Student: The target is a TNase-like domain-containing protein from Alphaproteobacteria: MCTALFLAIFLSGGPATTTAAVGIDPNRASFGICFGPDRYSCVVDGDTIWFEGRKIRIADINTPEISSPGCAAEERLGQQAKVRLQALLNQGAFSLQSIDRDQDQYGRDLRIITRDGHSLGETLVAEGLAERWQGYRRNWC

The starting nanobody, numbered sequentially along its chain, is: QLQLVESGGGLVQAGGSMRLSCAASRNIITLIMGWHRQAPGKQRELVAKILISSTDYADSVKGRFTISRDNTKNTVYLQMNSLKVEDTAVYYCAARGFFSPPYYWGQGTQVTVSS

This is the structural model for those sequences.
Amino acid sequence: MCTALFLAIFLSGGPATTTAAVGIDPNRASFGICFGPDRYSCVVDGDTIWFEGRKIRIADINTPEISSPGCAAEERLGQQAKVRLQALLNQGAFSLQSIDRDQDQYGRDLRIITRDGHSLGETLVAEGLAERWQGYRRNWC
Amino acid sequence: QLQLVESGGGLVQAGGSMRLSCAASRNIITLIMGWHRQAPGKQRELVAKILISSTDYADSVKGRFTISRDNTKNTVYLQMNSLKVEDTAVYYCAARGFFSPPYYWGQGTQVTVSS
């Protein structure tokens, strides 16, 4: 009876309301690599994506440059970061968390991407494919 | 609008442990949460900070203190182990935005480490 009570209502439909603001990731999409001018949900590089037609800069990290790399090693790491971010996004639902500035100077939305309360950007950092954002870019060479 | 309330301070013997809590009045998931301390006659200093799961510590407390958070309770913790007399201070919880300096402070909780 007690186990059935908790399991039956065990946040499966009702009491889950106690965690409505946290632990629920509302966004899901199939992310390709960005190609051409028509962009809806795709990955540009390890810290930049399009989602539902909006360009998003992942605010908590920097990844190695692909377009203007300082060296071949930087470009290689940047390509790895891009592919890894695509895989992470495609693994499941995620949240876009606003910060205290909505857009950067280029009009990109500034967001932290989280899943189950953990930053996907920090996953890239832990894997050596990104660094924490510090107001300037690391030398990857 | 954001309120921060510290608890858990008090008197502890050197070598002992203590856990501080900081309860926030609203969602803190994208705020940079931190613990600062101010010893008598000293400037307030950052002790630890956390953004999402990323943590950072002052050199003087590395390996002894651990900051953590529970987003379902909007609460941040500071676990303090191997306490030293020089850890005696008022400990303040703070919150700030990503680009802004700290602009929400708790009232502080006294931690006193006796020899």
């Amino acid at each position: 009876m007690c186990t059935a009570l908790f399991l039956a209502i065990f946040l499966s439909g009702g009491p889950a309301t106690t965690t409505a603001a946290v632990g629920i990731d509302p966004n899901r999409a199939s992310f390709g690599i960005c190609f051409g001018p028509d962009r809806y949900s795709c990955v540009v590089d390890g810290d930049t994506i399009w989602f539902e037609g909006r360009k998003i800069r992942i605010a908590d990290i920097n990844t190695p440059e692909i377009s203007s790399p300082g060296c071949a090693a930087e470009e290689r790491l940047g390509q790895q970061a891009k592919v890894r971010l695509q895989a992470l996004l495609n693994q499941g639902a995620f949240s876009l968390q606003s910060i205290d500035r909505d857009q950067d100077q280029y009009g990109r939305d500034l967001r932290i991407i989280t899943r189950d309360g953990h930053s996907l950007g920090e996953t890239l950092v832990a894997e050596g494919l990104a660094e924490r954002w510090q107001g300037y870019r690391r030398n990857w060479c | 609008q954001l309120q921060l309330v510290e608890s858990g301070g008090g008197l502890v013997q050197a070598g002992g442990s203590m856990r501080l809590s900081c309860a926030a009045s609203r969602n803190i998931i994208t705020l940079i949460m931190g613990w600062h301390r101010q010893a008598p006659g000293k400037q307030r200093e950052l002790v630890a900070k956390i953004l999402i799961s990323s943590t950072d510590y002052a050199d003087s407390v590395k390996g002894r203190f651990t900051i953590s958070r529970d987003n379902t309770k909007n609460t941040v913790y500071l676990q303090m182990n191997s306490l030293k007399v020089e850890d005696t201070a008022v400990y303040y919880c703070a919150a700030r935005g990503f680009f802004s300096p700290p602009y929400y402070w708790g009232q502080g909780t006294q931690v006193t480490v006796s020899s």

Tutor: Every structure and outcome here is predicted, and none comes from a binding measurement.

Student: How does the first nanobody mutant, I52T+S53K+G97R+F98W, fare?

Tutor: It ranks far worse than the start, which remains the working design. Originally, binder I52 in CDR2 lies against target T114 and H118, and binder F98 in CDR3 meets target A59, D60, I99 and W133. The other two positions hardly reach the target. The mutant has no reliable pose, and no single edit can be blamed.

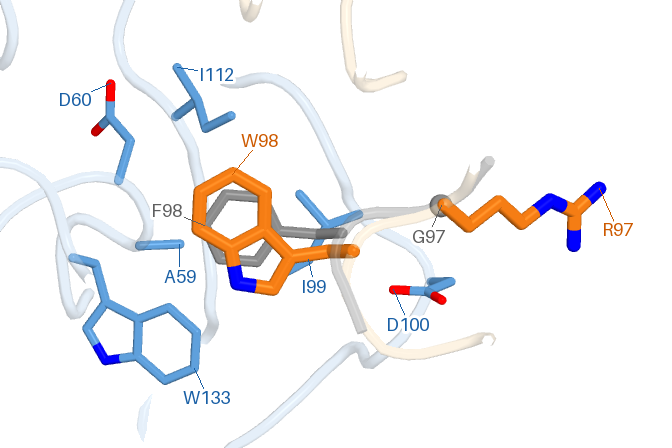
F98W and G97R near target A59, D60, I99, D100 and W133, with old side chains gray, new ones orange and target residues blue. The close-ups each come from a single predicted structure, whose polar contacts are dashed; only those that persist from model to model count as bonds in the text.

Student: What about F98Y alone?

Tutor: Predicted affinity falls. Tyrosine adds a hydroxyl to a ring lodged beside target I99 and W133. That largely nonpolar setting may suit phenylalanine better, although the new contacts are too uncertain to tell.

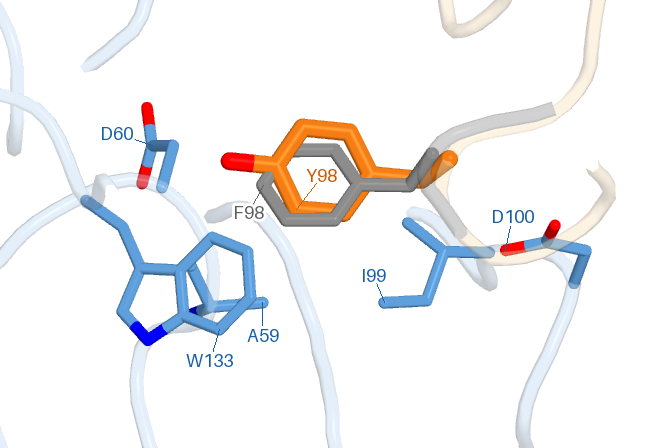
F98Y laid onto the earlier design's pose, near target A59, D60, I99 and W133.

Student: What does T30V do in CDR1?

Tutor: The ranking is essentially unchanged, so threonine stays. Valine keeps the contact with target Q97 but loses the hydrogen bond to the backbone of target S98, while binder I52 picks up target I112. That bond seems dispensable.

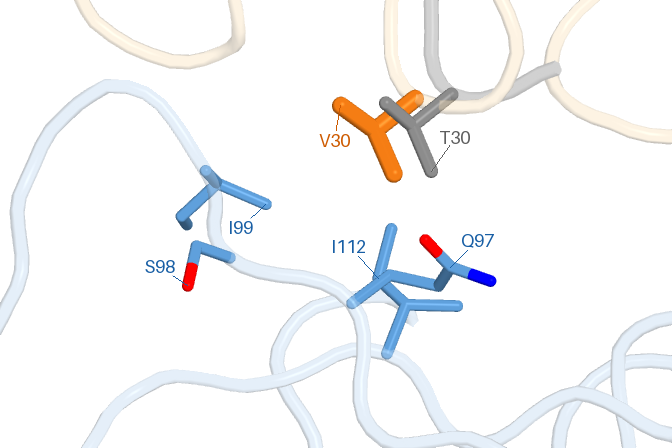
T30V beside target Q97, S98 and I112.

Student: And T30Q+S53T+S54M+S100M?

Tutor: That brings a large predicted loss. It replaces the hydroxyl side chains of binder T30, S54 and S100, which hydrogen-bond to target S98, R132 and D100, respectively. Lost bonds or added bulk could be responsible, but the mutant cannot be placed with confidence.

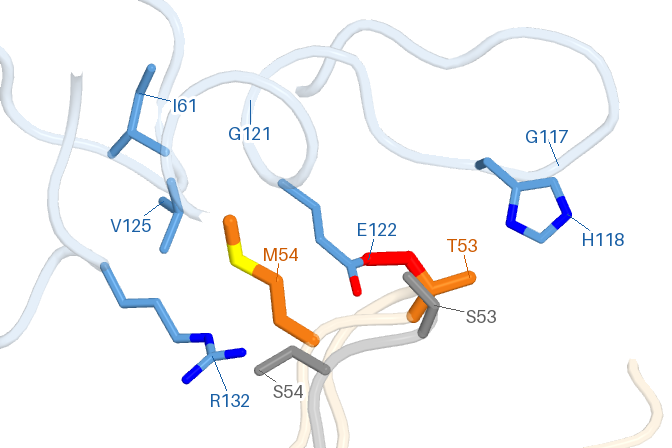
S54M and S53T near target H118, E122 and R132.

Student: How does T30L+S53D+D56E+Y103P compare?

Tutor: It is a poorer predicted binder. Of the four original binder residues, only T30 has substantial contacts, with target Q97 and S98. Leucine cannot make its side-chain hydrogen bond, and proline might distort CDR3, but without a dependable pose both explanations are guesses.

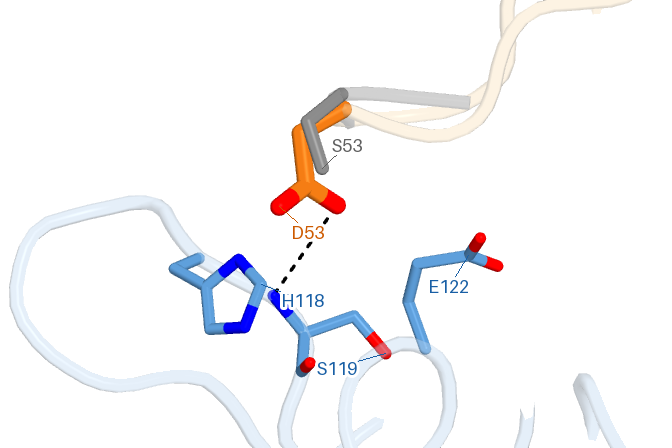
S53D near target H118, S119 and E122.

Student: What if the only edit is Y103T?

Tutor: Predicted affinity holds about level, and the edit is not kept. The tyrosine only grazes target D100, and threonine makes no lasting contact. Binder F98 gains target I112, while target D100 loses its packing with binder F99 and a hydrogen bond from binder S100.

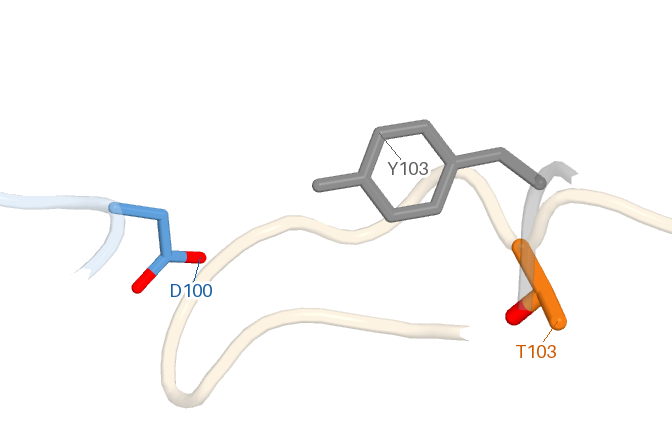
Y103T near target D100.

Student: What happens with F98L?

Tutor: It ranks about the same, so phenylalanine stays. Leucine retains target A59 and W133 and the backbone hydrogen bond to target D100, but gives up target D60 and I99. Binder T30 and S54 gain packing against target I112 and R132, respectively. An aromatic ring appears optional here.

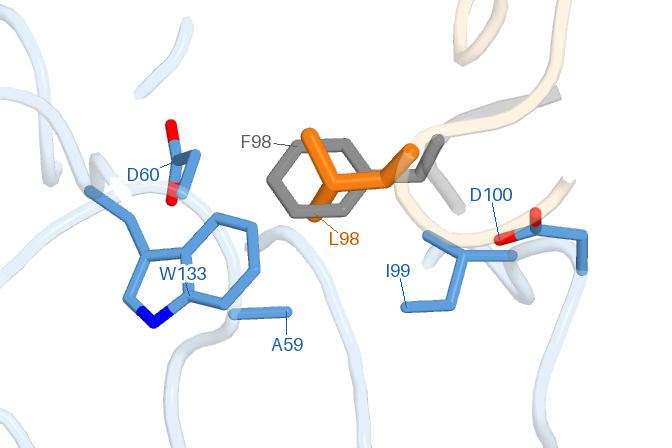
F98L among target A59, D60, I99, D100 and W133.

Student: And S53R?

Tutor: The edit is computed to be unfavorable. The small serine just brushes target H118. A long, positive arginine may fit poorly there, though its placement is unresolved.

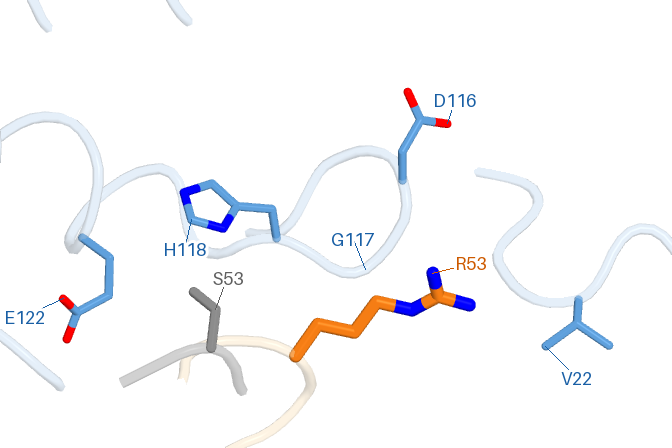
S53R near target D116, G117, H118 and E122.

Student: What comes of G97N?

Tutor: There is no clear predicted change, and glycine is retained. Asparagine rests against target D100, which glycine scarcely reaches, and binder F98 adds target I112. Extra contacts evidently need not improve a design.

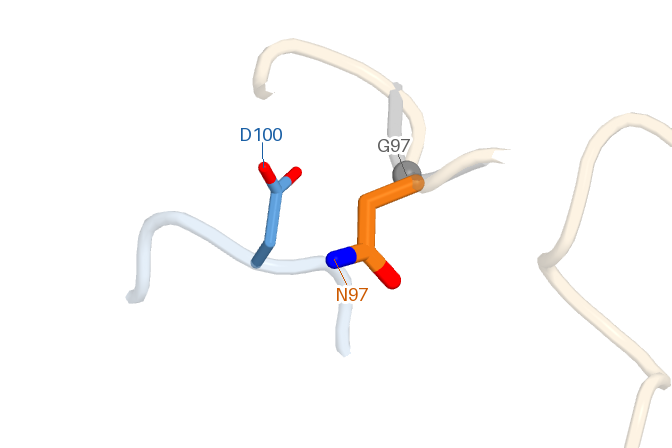
G97N beside target D100.

Student: How about Y103H?

Tutor: It ranks level with the working design and is set aside. The glancing contact with target D100 disappears, and binder F98 again gains target I112. Together with Y103T, this suggests the tyrosine contributes little.

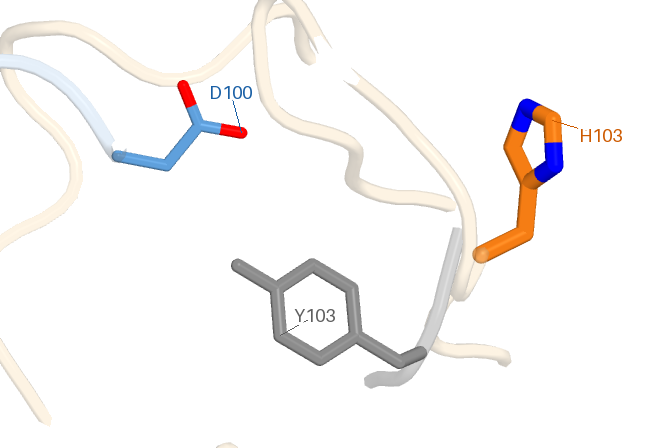
Y103H near target D100.

Student: Where does S54T+G97N+F99V+S100E land?

Tutor: Predicted affinity falls sharply. Binder F99 normally spans target I99, D100, R101, L110 and W133, a surface valine probably cannot cover. Glutamate at binder position 100 could also repel target D100, the serine's hydrogen-bond partner. No trustworthy pose tests either idea, though G97N alone is neutral.

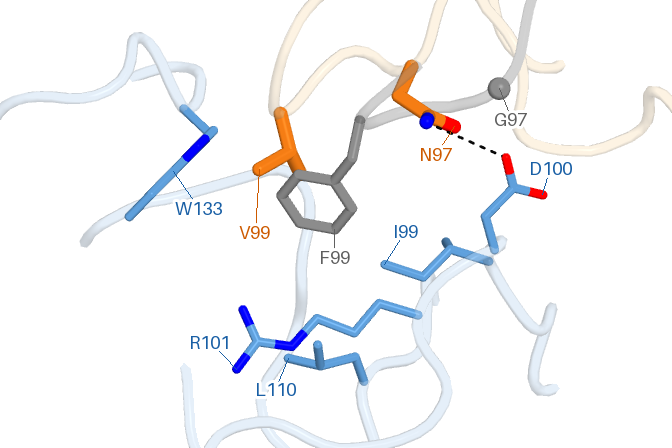
F99V and G97N near target I99, D100, R101, L110 and W133.

Student: What does I29F do?

Tutor: It gives a predicted gain and becomes the working design. Isoleucine in CDR1 only skims target Q97, whereas phenylalanine lies against target Q97, T114 and G117. The larger ring plausibly covers surface that isoleucine cannot reach. In CDR2, binder I52 gains target I112, and binder S53 forms a hydrogen bond to the backbone of target S119.

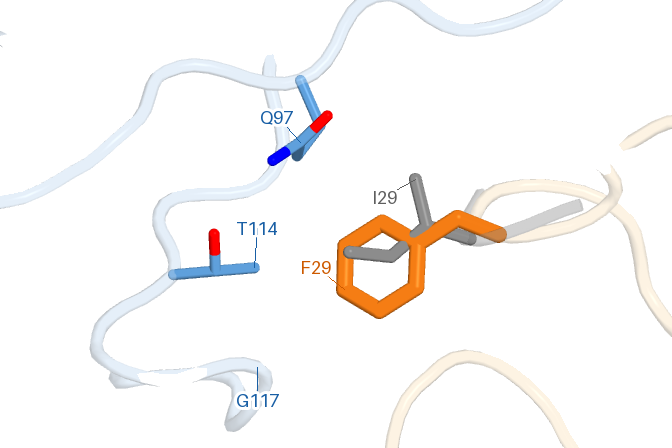
I29F beside target Q97, T114 and G117.

Student: On that background, how does I32V+S53D+S54A+F98Y fare?

Tutor: It ranks better, and all four edits enter the working design. Binder D53 keeps serine's contacts with target H118 and S119 and adds a hydrogen bond to H118, a suitable partner for a carboxylate. Binder A54 still touches target E122 but loses serine's hydrogen bonds to E122 and R132. Binder Y98 loses target D60 and bonds to the backbone of target A59. Binder position 32 has no persistent contact either way. The aspartate is a tempting explanation, but it is not isolated, and it also appears in an earlier losing mutant.

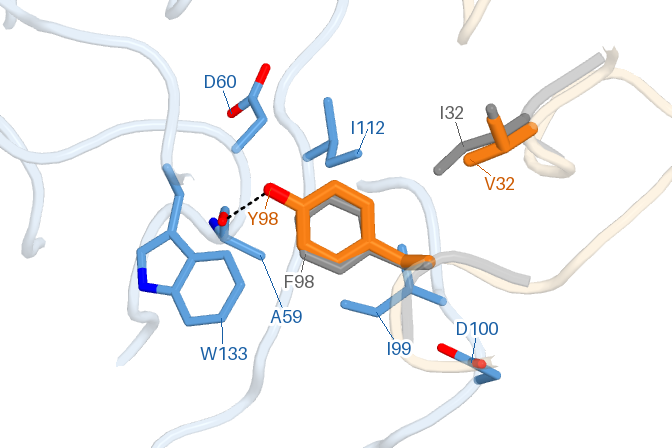
F98Y and I32V with target A59, D60, I99, D100 and W133.

Student: What about L51I+G97A+Y98V+S100G?

Tutor: This mutant is a much poorer predicted binder and is dropped. In the working design, binder L51 touches target I112, binder Y98 meets target I99 and W133, and binder S100 hydrogen-bonds to target D100. Shrinking the latter two binder residues may undermine CDR3, but the new arrangement is uncertain.

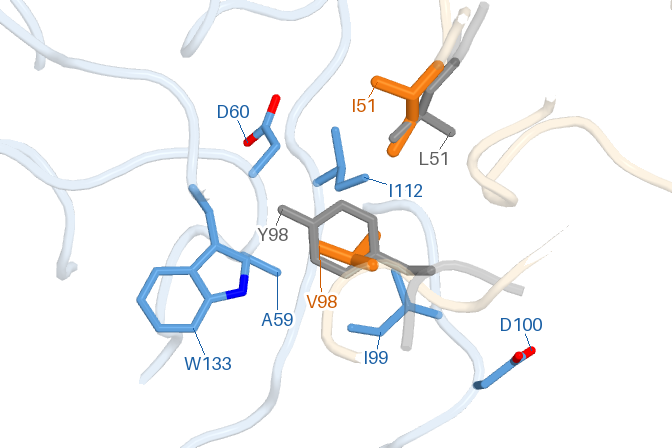
Y98V and L51I near target A59, I99, I112 and W133.

Student: And the reversion Y98F?

Tutor: Predicted affinity rises, making this the working design. The hydrogen bond to target A59 goes, but the ring regains packing with target A59 and D60, and binder I52 gains target H118. Phenylalanine outranks tyrosine in both backgrounds, so the earlier four-edit gain probably comes despite F98Y.

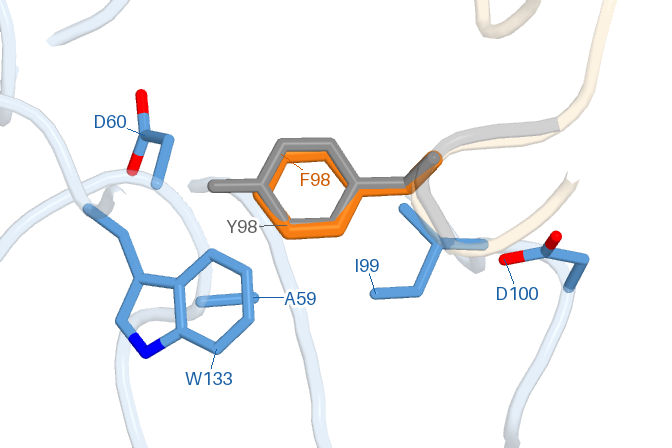
Y98F among target A59, D60, I99, D100 and W133.

Student: What is the effect of F99I?

Tutor: It is a predicted loss, so phenylalanine stays. Isoleucine keeps target I99 and D100, including the backbone hydrogen bond, but loses target R101, L110 and W133. Hydrophobicity alone seems insufficient without the ring's reach.

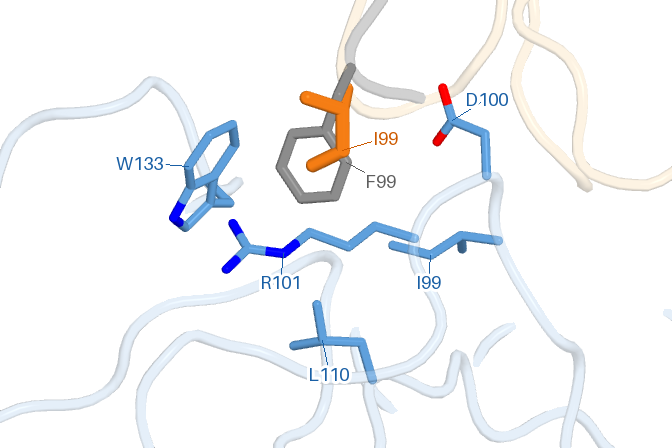
F99I among target I99, D100, R101, L110 and W133.

Student: Which design is best overall?

Tutor: The one carrying I29F+I32V+S53D+S54A, which ranks far better than the start and has a confidently predicted interface: QLQLVESGGGLVQAGGSMRLSCAASRNIFTLVMGWHRQAPGKQRELVAKILIDATDYADSVKGRFTISRDNTKNTVYLQMNSLKVEDTAVYYCAARGFFSPPYYWGQGTQVTVSS

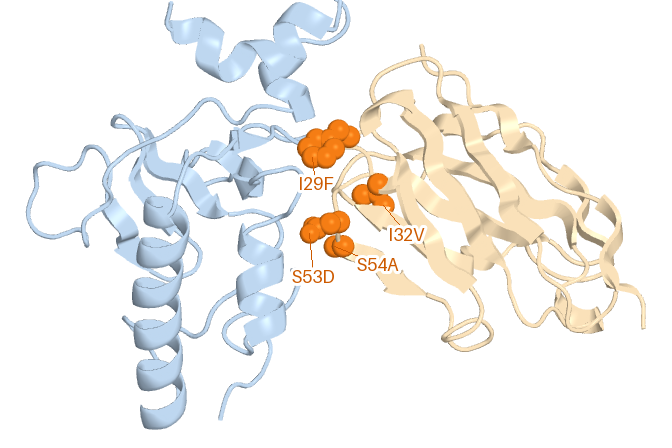
The final complex, with the target pale blue, the binder pale orange and side chains that differ from the start as orange spheres.

Student: What does this target want from a binder?

Tutor: The predictions favor two phenylalanines in CDR3, at 98 and 99, set against target I99 and W133 while the loop's backbone hydrogen-bonds to target D100. Binder position 98 tolerates leucine in the starting background, whereas 99 seems to need the broad ring. Another phenylalanine, at binder position 29, is favored beside target Q97 and G117.

In CDR2, the best design has nonpolar I52 against target I112, T114 and H118, D53 bonded to target H118 and S119, small A54 beside target E122, and the T55 backbone bonded to target R132. Binder V32, D53 and A54 are supported only as a group.

The single edits at binder positions 30, 97 and 103 make little difference. The predictions argue against tyrosine at 98, isoleucine at 99 and arginine at 53, and every mutant that changes several CDR3 residues at once ranks far worse.